Editing a nanobody against the ribosomal silencing factor RsfS

The starting design was a nanobody that sat with its CDR2 and CDR3 loops against a helix and a neighbouring strand of RsfS. All structures and outcomes here were computed, and none was checked by experiment. Numbering is sequential along each chain and follows no antibody scheme.

Target sequence: MESLEIAKIAAQTAHEVKADDVLILDVRDMTTVCDYFVIASAPTRIQTKDIARKMEQALEIEGVAKSRIQGRDEASWILLDYGMVVLHVFLTQEREFYDLEGRWSDAEIIFDSNTLSV

Starting nanobody: QVQLVESGGGLVQAGGSLRLSCAASGRSISSDIVAWFRQAPGKEREFVAAVSDRGNTLYADSVKGRFTISRDNAKNTVFLQMNSLKPEDTAVYYCAAMTVIGPAETPSNYDYWGQGTQVTVSS

Predicted structure:
């Protein structure tokens, strides 16, 4: 499965389970580590855990290999590393602190749940 | 390869203020996330505040609005201004630095720790 398709499934899943401000950033021109970041947030740790679990379940159903996971227990910043696609699920205030969007501000936005267009 | 030294602790009455300093030596910490943690007797080490390499800040709910974290990269130093202190703020305060960006509230993500400075708030 291509990396963009993985990113789109993850982002659509996050949106369907009511994650806030879901983005796909195209980082291919900025780094060699991966192709896409998927970024989402929620106001509670319970919601961040649920979003991450739902993303994992959706990708597993599609036959995507298991991610490497960091931060699940604390649930303030959950990182799901699918290789060429990295998923970031934040508590809302943690998203602002780390500011991945600002660090990668030159990246093209492929998906933005607030605009309802891709 | 970096040493962190806290200072500025002491005894203060409730409602008072203290300013803690965390001075780094051995290398620049300008690219690090730097945080303050605290530990009261018989309790686990608790996140207080963090400042990112870009200057963004994060606070525990128990201190939000009362404490301000800041950094001065020219002095290789991070500060914690503590206002409106309460007896429940009594603890040893530790400075910590994280070189590889990760969750700031998790103590195990921090590579370097200071020795701690005692803050005692009397009622």
């Amino acid at each position: 499965m291509e990396s963009l398709e993985i990113a789109k499934i993850a982002a659509q899943t996050a949106h369907e389970v009511k994650a806030d401000d879901v983005l796909i950033l195209d980082v291919r021109d900025m780094t060699t580590v991966c192709d896409y970041f998927v970024i989402a947030s929620a106001p509670t740790r319970i919601q961040t855990k649920d979003i991450a679990r739902k993303m994992e379940q959706a990708l597993e159903i599609e036959g995507v290999a298991k991610s490497r996971i960091q931060g699940r227990d604390e649930a303030s910043w959950i990182l799901l590393d699918y290789g060429m696609v990295v998923l970031h699920v934040f508590l809302t205030q943690e998203r602002e602190f780390y500011d991945l969007e600002g660090r990668w501000s030159d990246a093209e936005i492929i998906f933005d749940s607030n605009t309802l267009s891709v | 390869q970096v040493q962190l030294v806290e200072s500025g602790g002491g005894l203060v009455q409730a409602g008072g203020s203290l300013r803690l300093s965390c001075a780094a030596s051995g290398r620049s910490i300008s690219s690090d996330i730097v945080a303050w943690f605290r530990q009261a007797p018989g309790k686990e080490r608790e996140f207080v505040a963090a400042v990112s390499d870009r200057g963004n800040t994060l606070y525990a709910d128990s201190v939000k609005g009362r404490f301000t974290i800041s950094r001065d990269n020219a002095k290789n130093t991070v500060f914690l201004q503590m206002n409106s202190l309460k007896p429940e703020d009594t603890a040893v305060y530790y400075c910590a630095a994280m070189t590889v960006i990760g969750p700031a509230e998790t103590p195990s993500n921090y590579d370097y720790w200071g020795q701690g400075t005692q803050v005692t708030v009397s009622s």

Binder residues Ile33, Ala50, Ser52, Asn56, Leu58 and Ala104 surrounded the target's helical Phe97, while CDR3 also reached the target's Tyr98 and Trp77. The binder's Asp53, Arg54 and Glu105 formed salt bridges with the target's Arg103, Asp99 and Arg45, respectively. Each round edited the best design so far, called the reference, and every edit refers to a binder residue.

The first round made Pro103→Met in CDR3, where proline rested on the target's Trp77. Carrying this edit, the binder was predicted to interact more strongly than the starting design, and it became the reference. Methionine kept that contact and added the target's Gly71, probably because its long, flexible side chain could cover more of the surface.

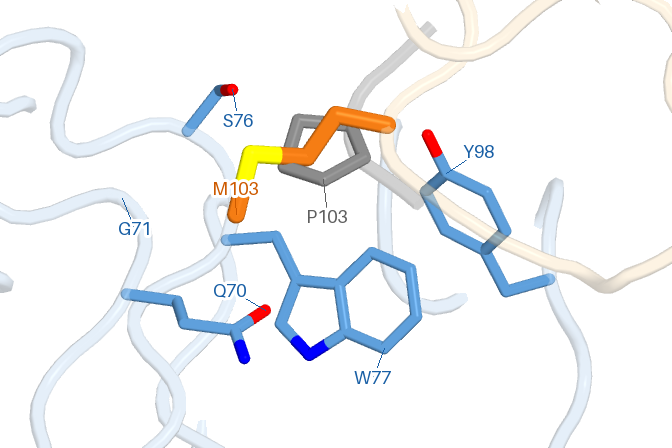
Pro103→Met near target Gln70, Gly71, Ser76, Trp77 and Tyr98, with the old side chain gray, the new one orange and target residues blue. Here and below, any dashes link polar atoms that lie close in one sampled model; the text counts only contacts that most of the models share.

Next came Gly102→Pro/Ala104→Val. Both original residues made backbone hydrogen bonds to the target's Tyr98, and alanine also touched its Phe97. For predicted binding, the pair was severely detrimental and was dropped. Valine preserved alanine's contacts, but proline lost the hydrogen bond and leaned on the target's Trp77, while the binder's Ile101 lost its packing there and on Tyr98. Proline's rigid ring may have distorted the loop, though it was not tested alone.

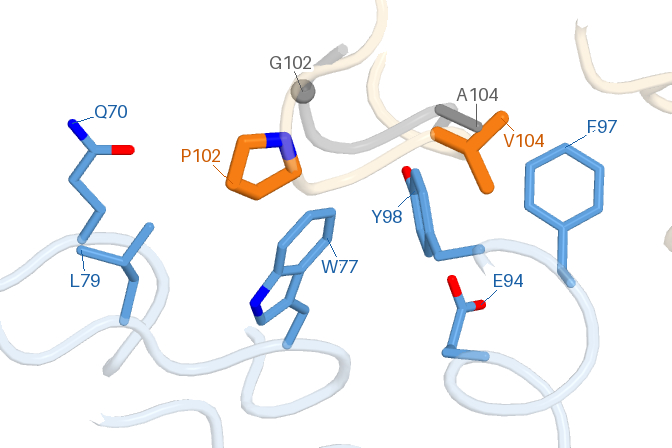
Gly102→Pro/Ala104→Val with target Trp77, Phe97 and Tyr98.

Arg54→Leu/Ala104→Val repeated the edit beside the target's Phe97 and replaced a CDR2 arginine that paired with the target's Asp99 and lay against its Arg103. Predicted affinity went up, and both edits entered the reference. Leucine gave up the salt bridge but still touched Arg103, and valine contacted both Phe97 and Tyr98. Removing a positive charge beside an arginine and filling more space by the aromatic rings could each have helped. The result also pointed to proline as the previous round's problem.

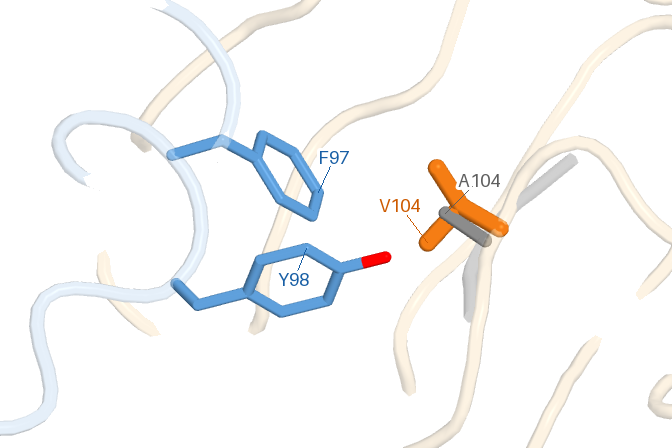
Ala104→Val beside target Phe97 and Tyr98.

Val51→Ile enlarged a CDR2 residue that only grazed the target's Phe97. The modelled interaction roughly matched that of the reference, which was retained. Isoleucine was just as peripheral, so its extra carbon apparently had little to do, and a new contact between the binder's Ile101 and the target's Arg103 brought no evident benefit.

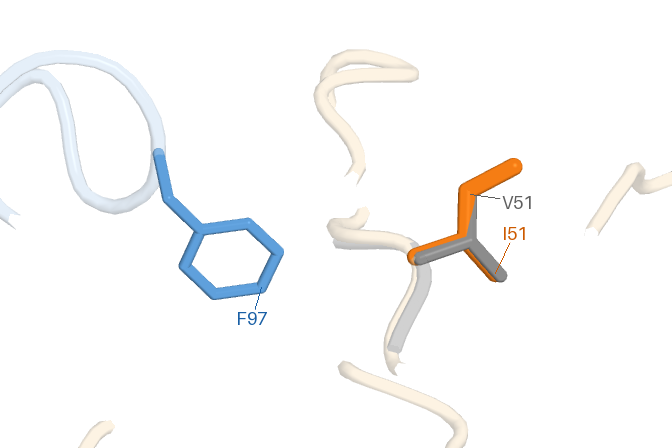
Val51→Ile near target Phe97.

Leu54→Glu/Ile101→Glu put acids where hydrophobic side chains had met the target's Arg103 and Tyr98, respectively. As far as predicted binding went, this was detrimental, and the reference stood. Glu101 stayed against Tyr98 and formed a salt bridge with Arg103, but Glu54 lost its packing and sat near the target's Asp99. Repulsion there, or the cost of drawing charged groups out of water, may have outweighed the new bridge.

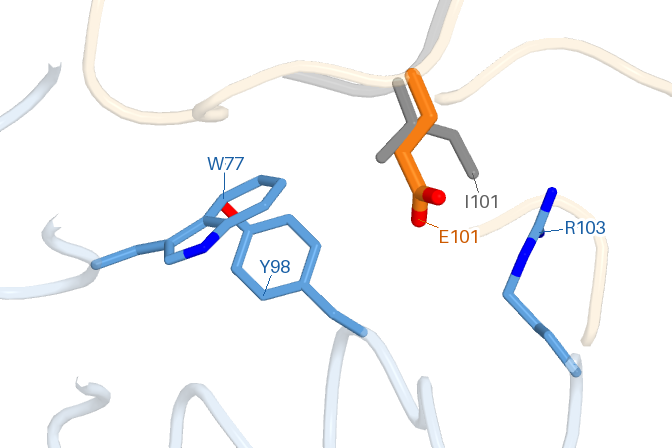
Ile101→Glu with target Trp77, Tyr98 and Arg103.

Ile101→Asp/Gly102→Thr changed neighbours that both engaged the target's Tyr98, one by packing and the other through its backbone. Computed affinity fell sharply, and neither edit was kept. Threonine retained the backbone hydrogen bond, while aspartate traded the ring contact for a salt bridge with the target's Arg103. Lost hydrophobic cover was a plausible cause, although a branched residue in place of glycine could also have strained the loop.

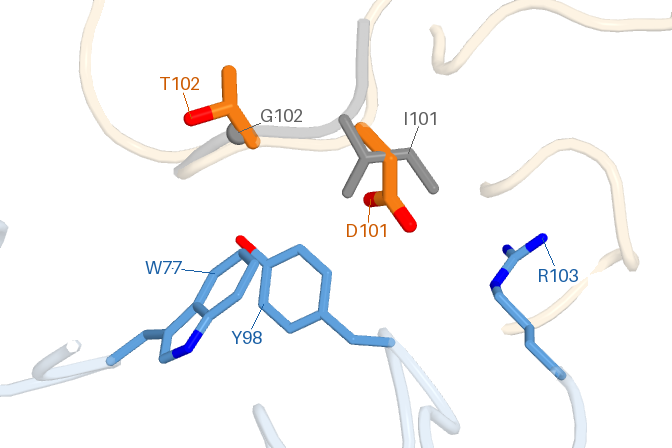
Ile101→Asp/Gly102→Thr with target Trp77, Tyr98 and Arg103.

Ile33→Leu/Leu58→Ile swapped isomers at two positions touching the target's Phe97, with Leu58 also reaching its Gln93. This binder's predicted interaction was far weaker than that of the reference, and it was set aside. Those contacts survived, Ile58 added the target's Glu94, and the binder's Glu105 came near the target's Glu74, a like charge. The contacts hardly explained so large a loss, but side-chain branching may matter around Phe97.

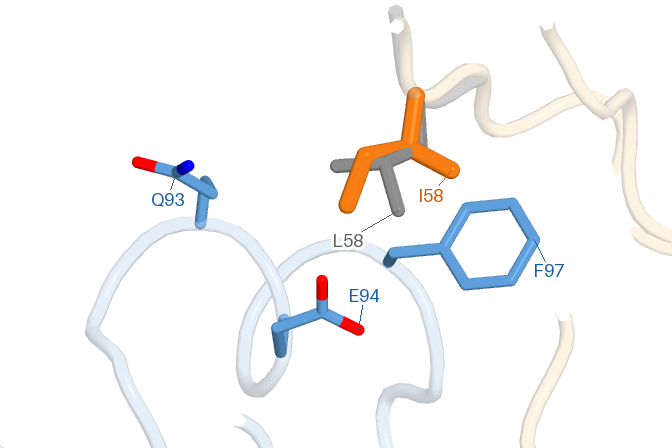
Leu58→Ile beside target Gln93, Glu94 and Phe97.

In Asn56→Lys/Val104→Met, the original asparagine lay against the target's Phe97 and hydrogen-bonded to its backbone, while valine touched Phe97 and Tyr98. The edits were strongly detrimental to predicted binding and were discarded. No reliable bound arrangement emerged, so new contacts could not be assigned. Either longer side chain might have crowded the site.

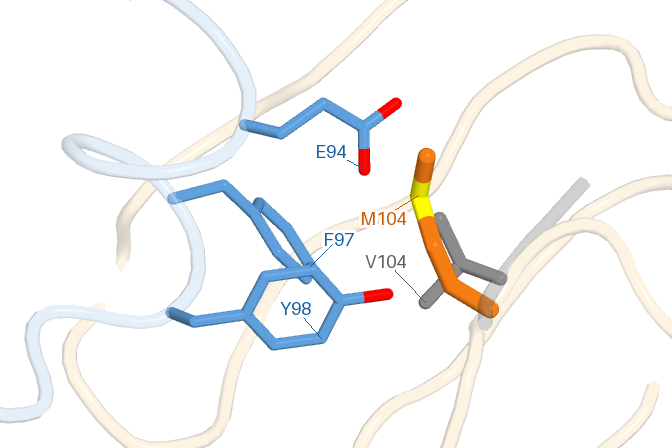
Val104→Met with target Glu94, Phe97 and Tyr98.

Ser52→Asp/Thr57→Ser altered one CDR2 residue pressed against the target's Phe97 and another that just brushed it. Predicted affinity dropped steeply, leaving the reference unchanged. Again the binder could not be placed with confidence. A negative charge against a nonpolar ring seemed the likelier difficulty, but the edits were not separated.

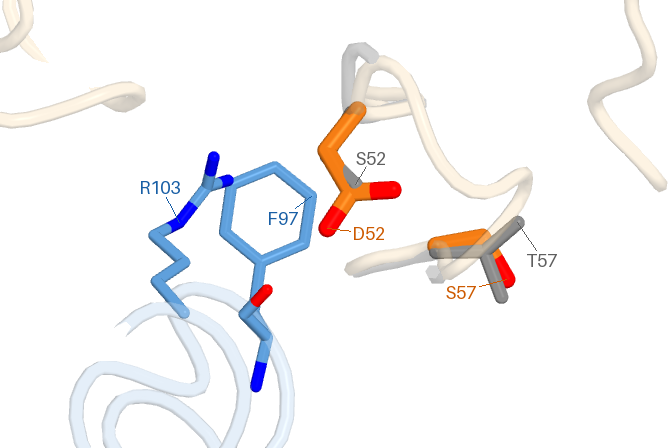
Ser52→Asp/Thr57→Ser, laid onto the earlier design's pose, with target Phe97 and Arg103.

Thr57→Ile/Ile101→Glu combined that marginal position by the target's Phe97 with the isoleucine lying on its Tyr98. With these edits, the modelled interaction was much weaker, and the reference was kept. Ile57 remained marginal, and Glu101 again touched Tyr98 and bridged to the target's Arg103. Every variant with an acid at binder position 101 had made this bridge and fared worse, suggesting that it was a poor substitute for isoleucine, although each carried another edit.

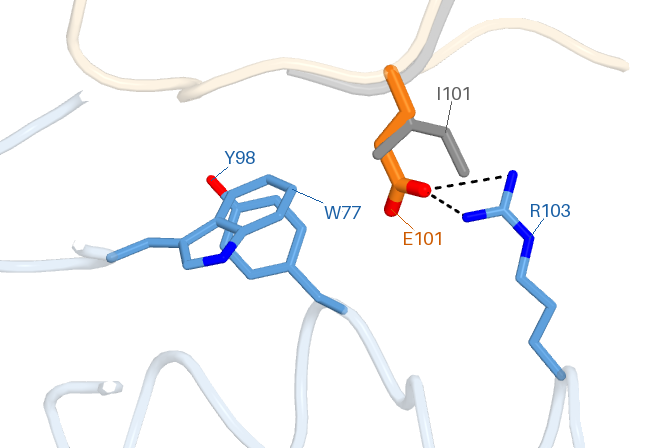
Ile101→Glu among target Trp77, Tyr98 and Arg103.

Leu54→Glu/Met103→Lys replaced the leucine against the target's Arg103 and the methionine that now covered its Gln70, Gly71 and Trp77. In the prediction, the pair was highly detrimental to binding and was not adopted. Glu54 bridged to Arg103 but remained near the target's Asp99. Lysine left methionine's patch for a salt bridge with the target's Glu74 and a hydrogen bond to its Ser76. Such polar contacts compete with water and probably did not repay the lost packing.

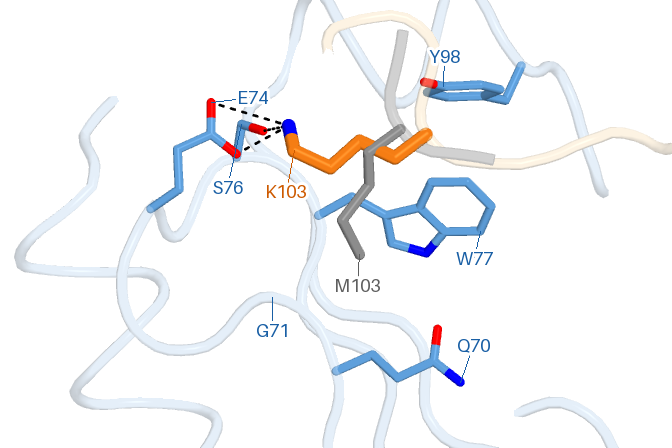
Met103→Lys with target Gln70, Gly71, Glu74, Ser76, Trp77 and Tyr98.

Thr99→Ser/Gly102→Asp changed a CDR3 threonine with no consistent target contact and the glycine whose backbone bonded to the target's Tyr98. Computed affinity rose, making this the new reference. Serine stayed clear of the target, aspartate only skimmed its Trp77 and Tyr98, and the binder's Ile101 gained contact with the target's Arg103. The edited residues' own contacts did not explain the gain, which may have come from a change in loop shape.

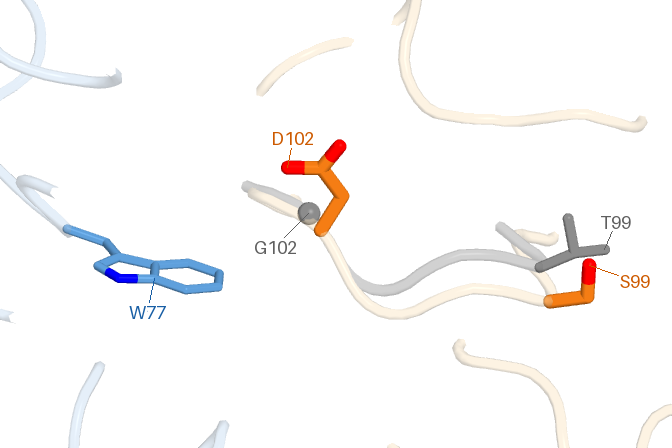
Thr99→Ser/Gly102→Asp near target Trp77.

Glu105→His removed a CDR3 negative charge lying close to the target's Glu94. Carrying it, the binder was predicted to interact far more weakly than the reference, so the edit was not kept. The binder shifted, with histidine touching the target's Val33 and making a backbone hydrogen bond to its Gln70. The binder's Ile101 left the target's Tyr98 and Arg103, and its Leu58 left Glu94. Other contacts formed, but apparently did not compensate.

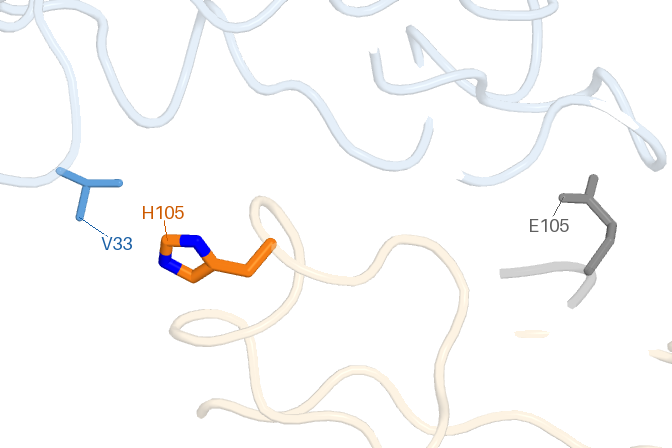
Glu105→His near target Val33, with the old binder laid onto the new pose.

Ser31→Thr/Glu105→His added an edit at a CDR1 serine with no stable target contact to the same replacement near the target's Glu94. This too was very detrimental to predicted binding, and the reference held. Threonine made no lasting contact, histidine again moved to the target's Val33 and Gln70, and the same contacts were lost. The CDR1 edit seemed to do little about the shift.

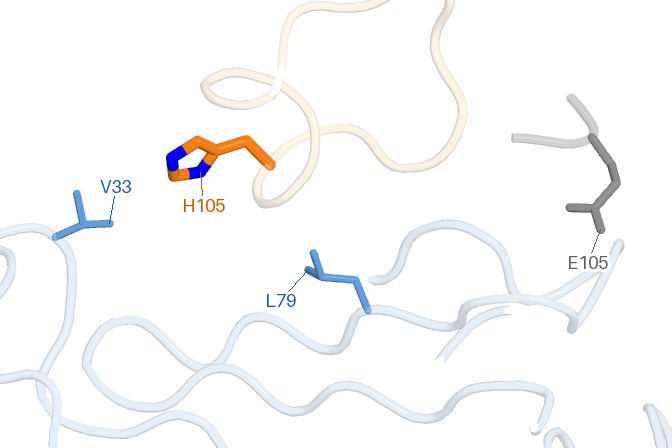
Glu105→His with target Val33 and Leu79, the old binder laid onto the new pose.

Ser52→Ala/Asp102→Ser trimmed a residue against the target's Phe97 and one at the fringe of its Trp77 and Tyr98. Predicted affinity went down, and the variant was dropped. Both replacements made much the same contacts as before, but the binder's Leu54 lost touch with the target's Arg103. The serine hydroxyl or the aspartate may have helped position its loop, though the contacts did not show which.

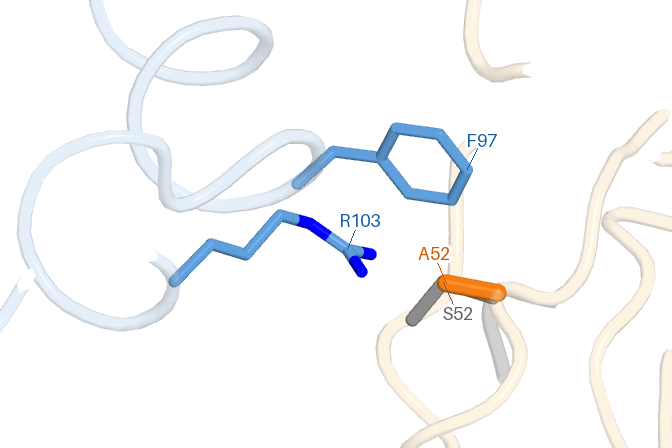
Ser52→Ala with target Phe97 and Arg103.

Leu58→Phe/Val104→Asn changed the leucine spanning the target's Gln93, Glu94 and Phe97 and the valine against its Phe97 and Tyr98. The modelled interaction was far weaker than that of the reference, which stayed in place. The binder shifted, phenylalanine lost Glu94, and asparagine left both rings for glancing contacts around the target's Val33, Leu79 and Val86. The binder's Met103 also lost the target's Gln70 and Gly71. A polar amide at a hydrophobic anchor, a bulkier neighbour for Phe97, or both could have been responsible.

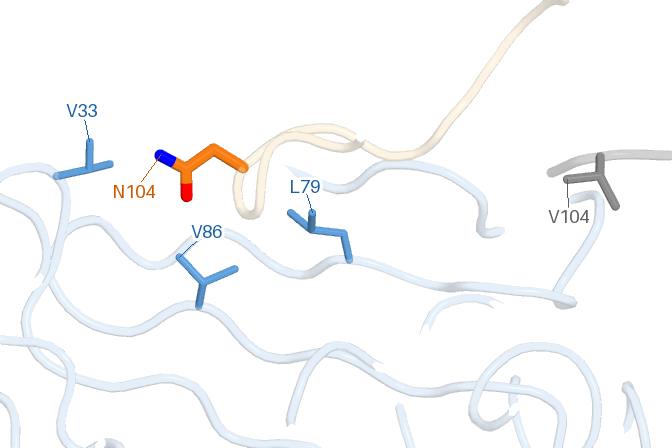
Val104→Asn with target Val33, Leu79 and Val86, the old binder laid onto the new pose.

Val100→Gly/Glu105→His removed a CDR3 side chain with no persistent target contact and again replaced the acid near the target's Glu94. For predicted binding, the combination was beneficial, and it became the reference. Glycine made no steady contact, but histidine now lay against the target's Glu74 and hydrogen-bonded to Glu94, without the earlier shift. Since histidine alone had fared badly, glycine's flexibility probably let the loop present it to these acids. Glycine was not tested on its own.

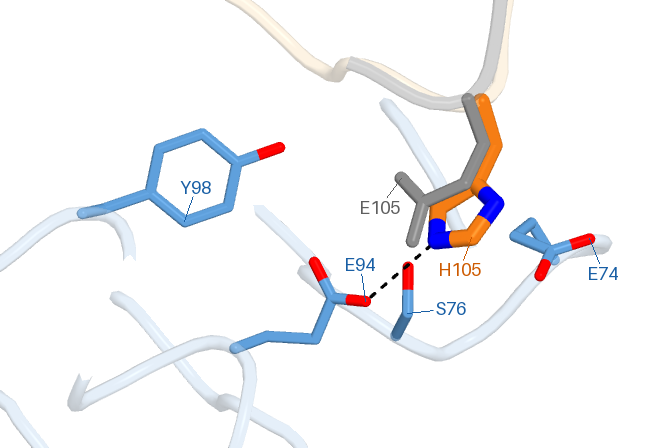
Glu105→His with target Glu74, Ser76, Glu94 and Tyr98.

Thr57→Asn/His105→Phe replaced the threonine at the edge of the target's Phe97 and the histidine between its Glu74 and Glu94. Computed affinity declined, and the reference was retained. Asparagine stayed peripheral, while phenylalanine touched the target's Glu74, Ser76 and Glu94 but could not make histidine's hydrogen bond. A nonpolar ring probably suited this acidic patch less well, although the other edit may have contributed.

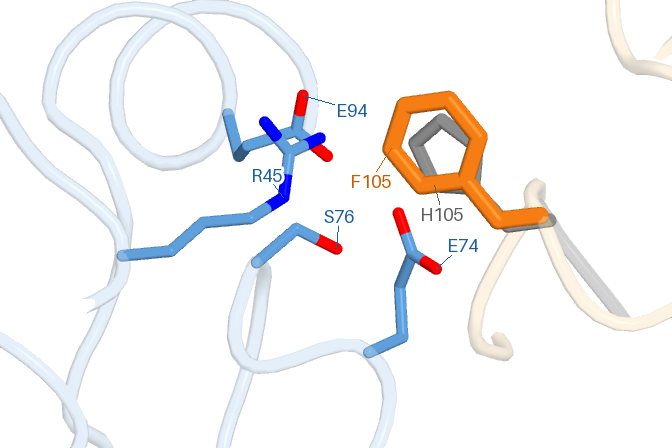
His105→Phe with target Arg45, Glu74, Ser76 and Glu94.

The best design overall carried Arg54→Leu/Thr99→Ser/Val100→Gly/Gly102→Asp/Pro103→Met/Ala104→Val/Glu105→His. It was predicted to bind far better than the starting design, and its interface was modelled with confidence.

Final nanobody: QVQLVESGGGLVQAGGSLRLSCAASGRSISSDIVAWFRQAPGKEREFVAAVSDLGNTLYADSVKGRFTISRDNAKNTVFLQMNSLKPEDTAVYYCAAMSGIDMVHTPSNYDYWGQGTQVTVSS

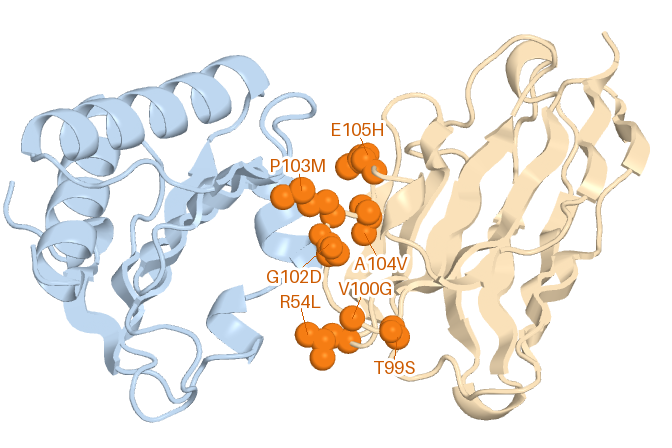
The whole final complex, with the target pale blue, the binder pale orange and side chains that differ from the start as orange spheres.

The predictions favored a binder that closely enclosed the target's Phe97 with Ile33, Ala50, Ser52, Asn56, Leu58 and Val104, with Asn56 also hydrogen-bonding to the helix backbone. They favored hydrophobic side chains on the surrounding surface: Val104 and Ile101 on the target's Tyr98, Met103 across its Gln70, Gly71 and Trp77, and Leu54 against its Arg103. The favored polar contacts included binder Asp53 with target Arg103, backbone bonds from binder Asp102 and Val104 to target Tyr98, and binder His105 with target Glu94, the last seen only alongside Gly100.

The predictions argued against reshaping or adding charge to the residues around the target's Phe97, placing proline at binder position 102, and trading hydrophobic residues at binder positions 54, 101 or 103 for charged ones, even when salt bridges formed. Most of these cautions came from paired edits, so they apply most firmly to the combinations tried.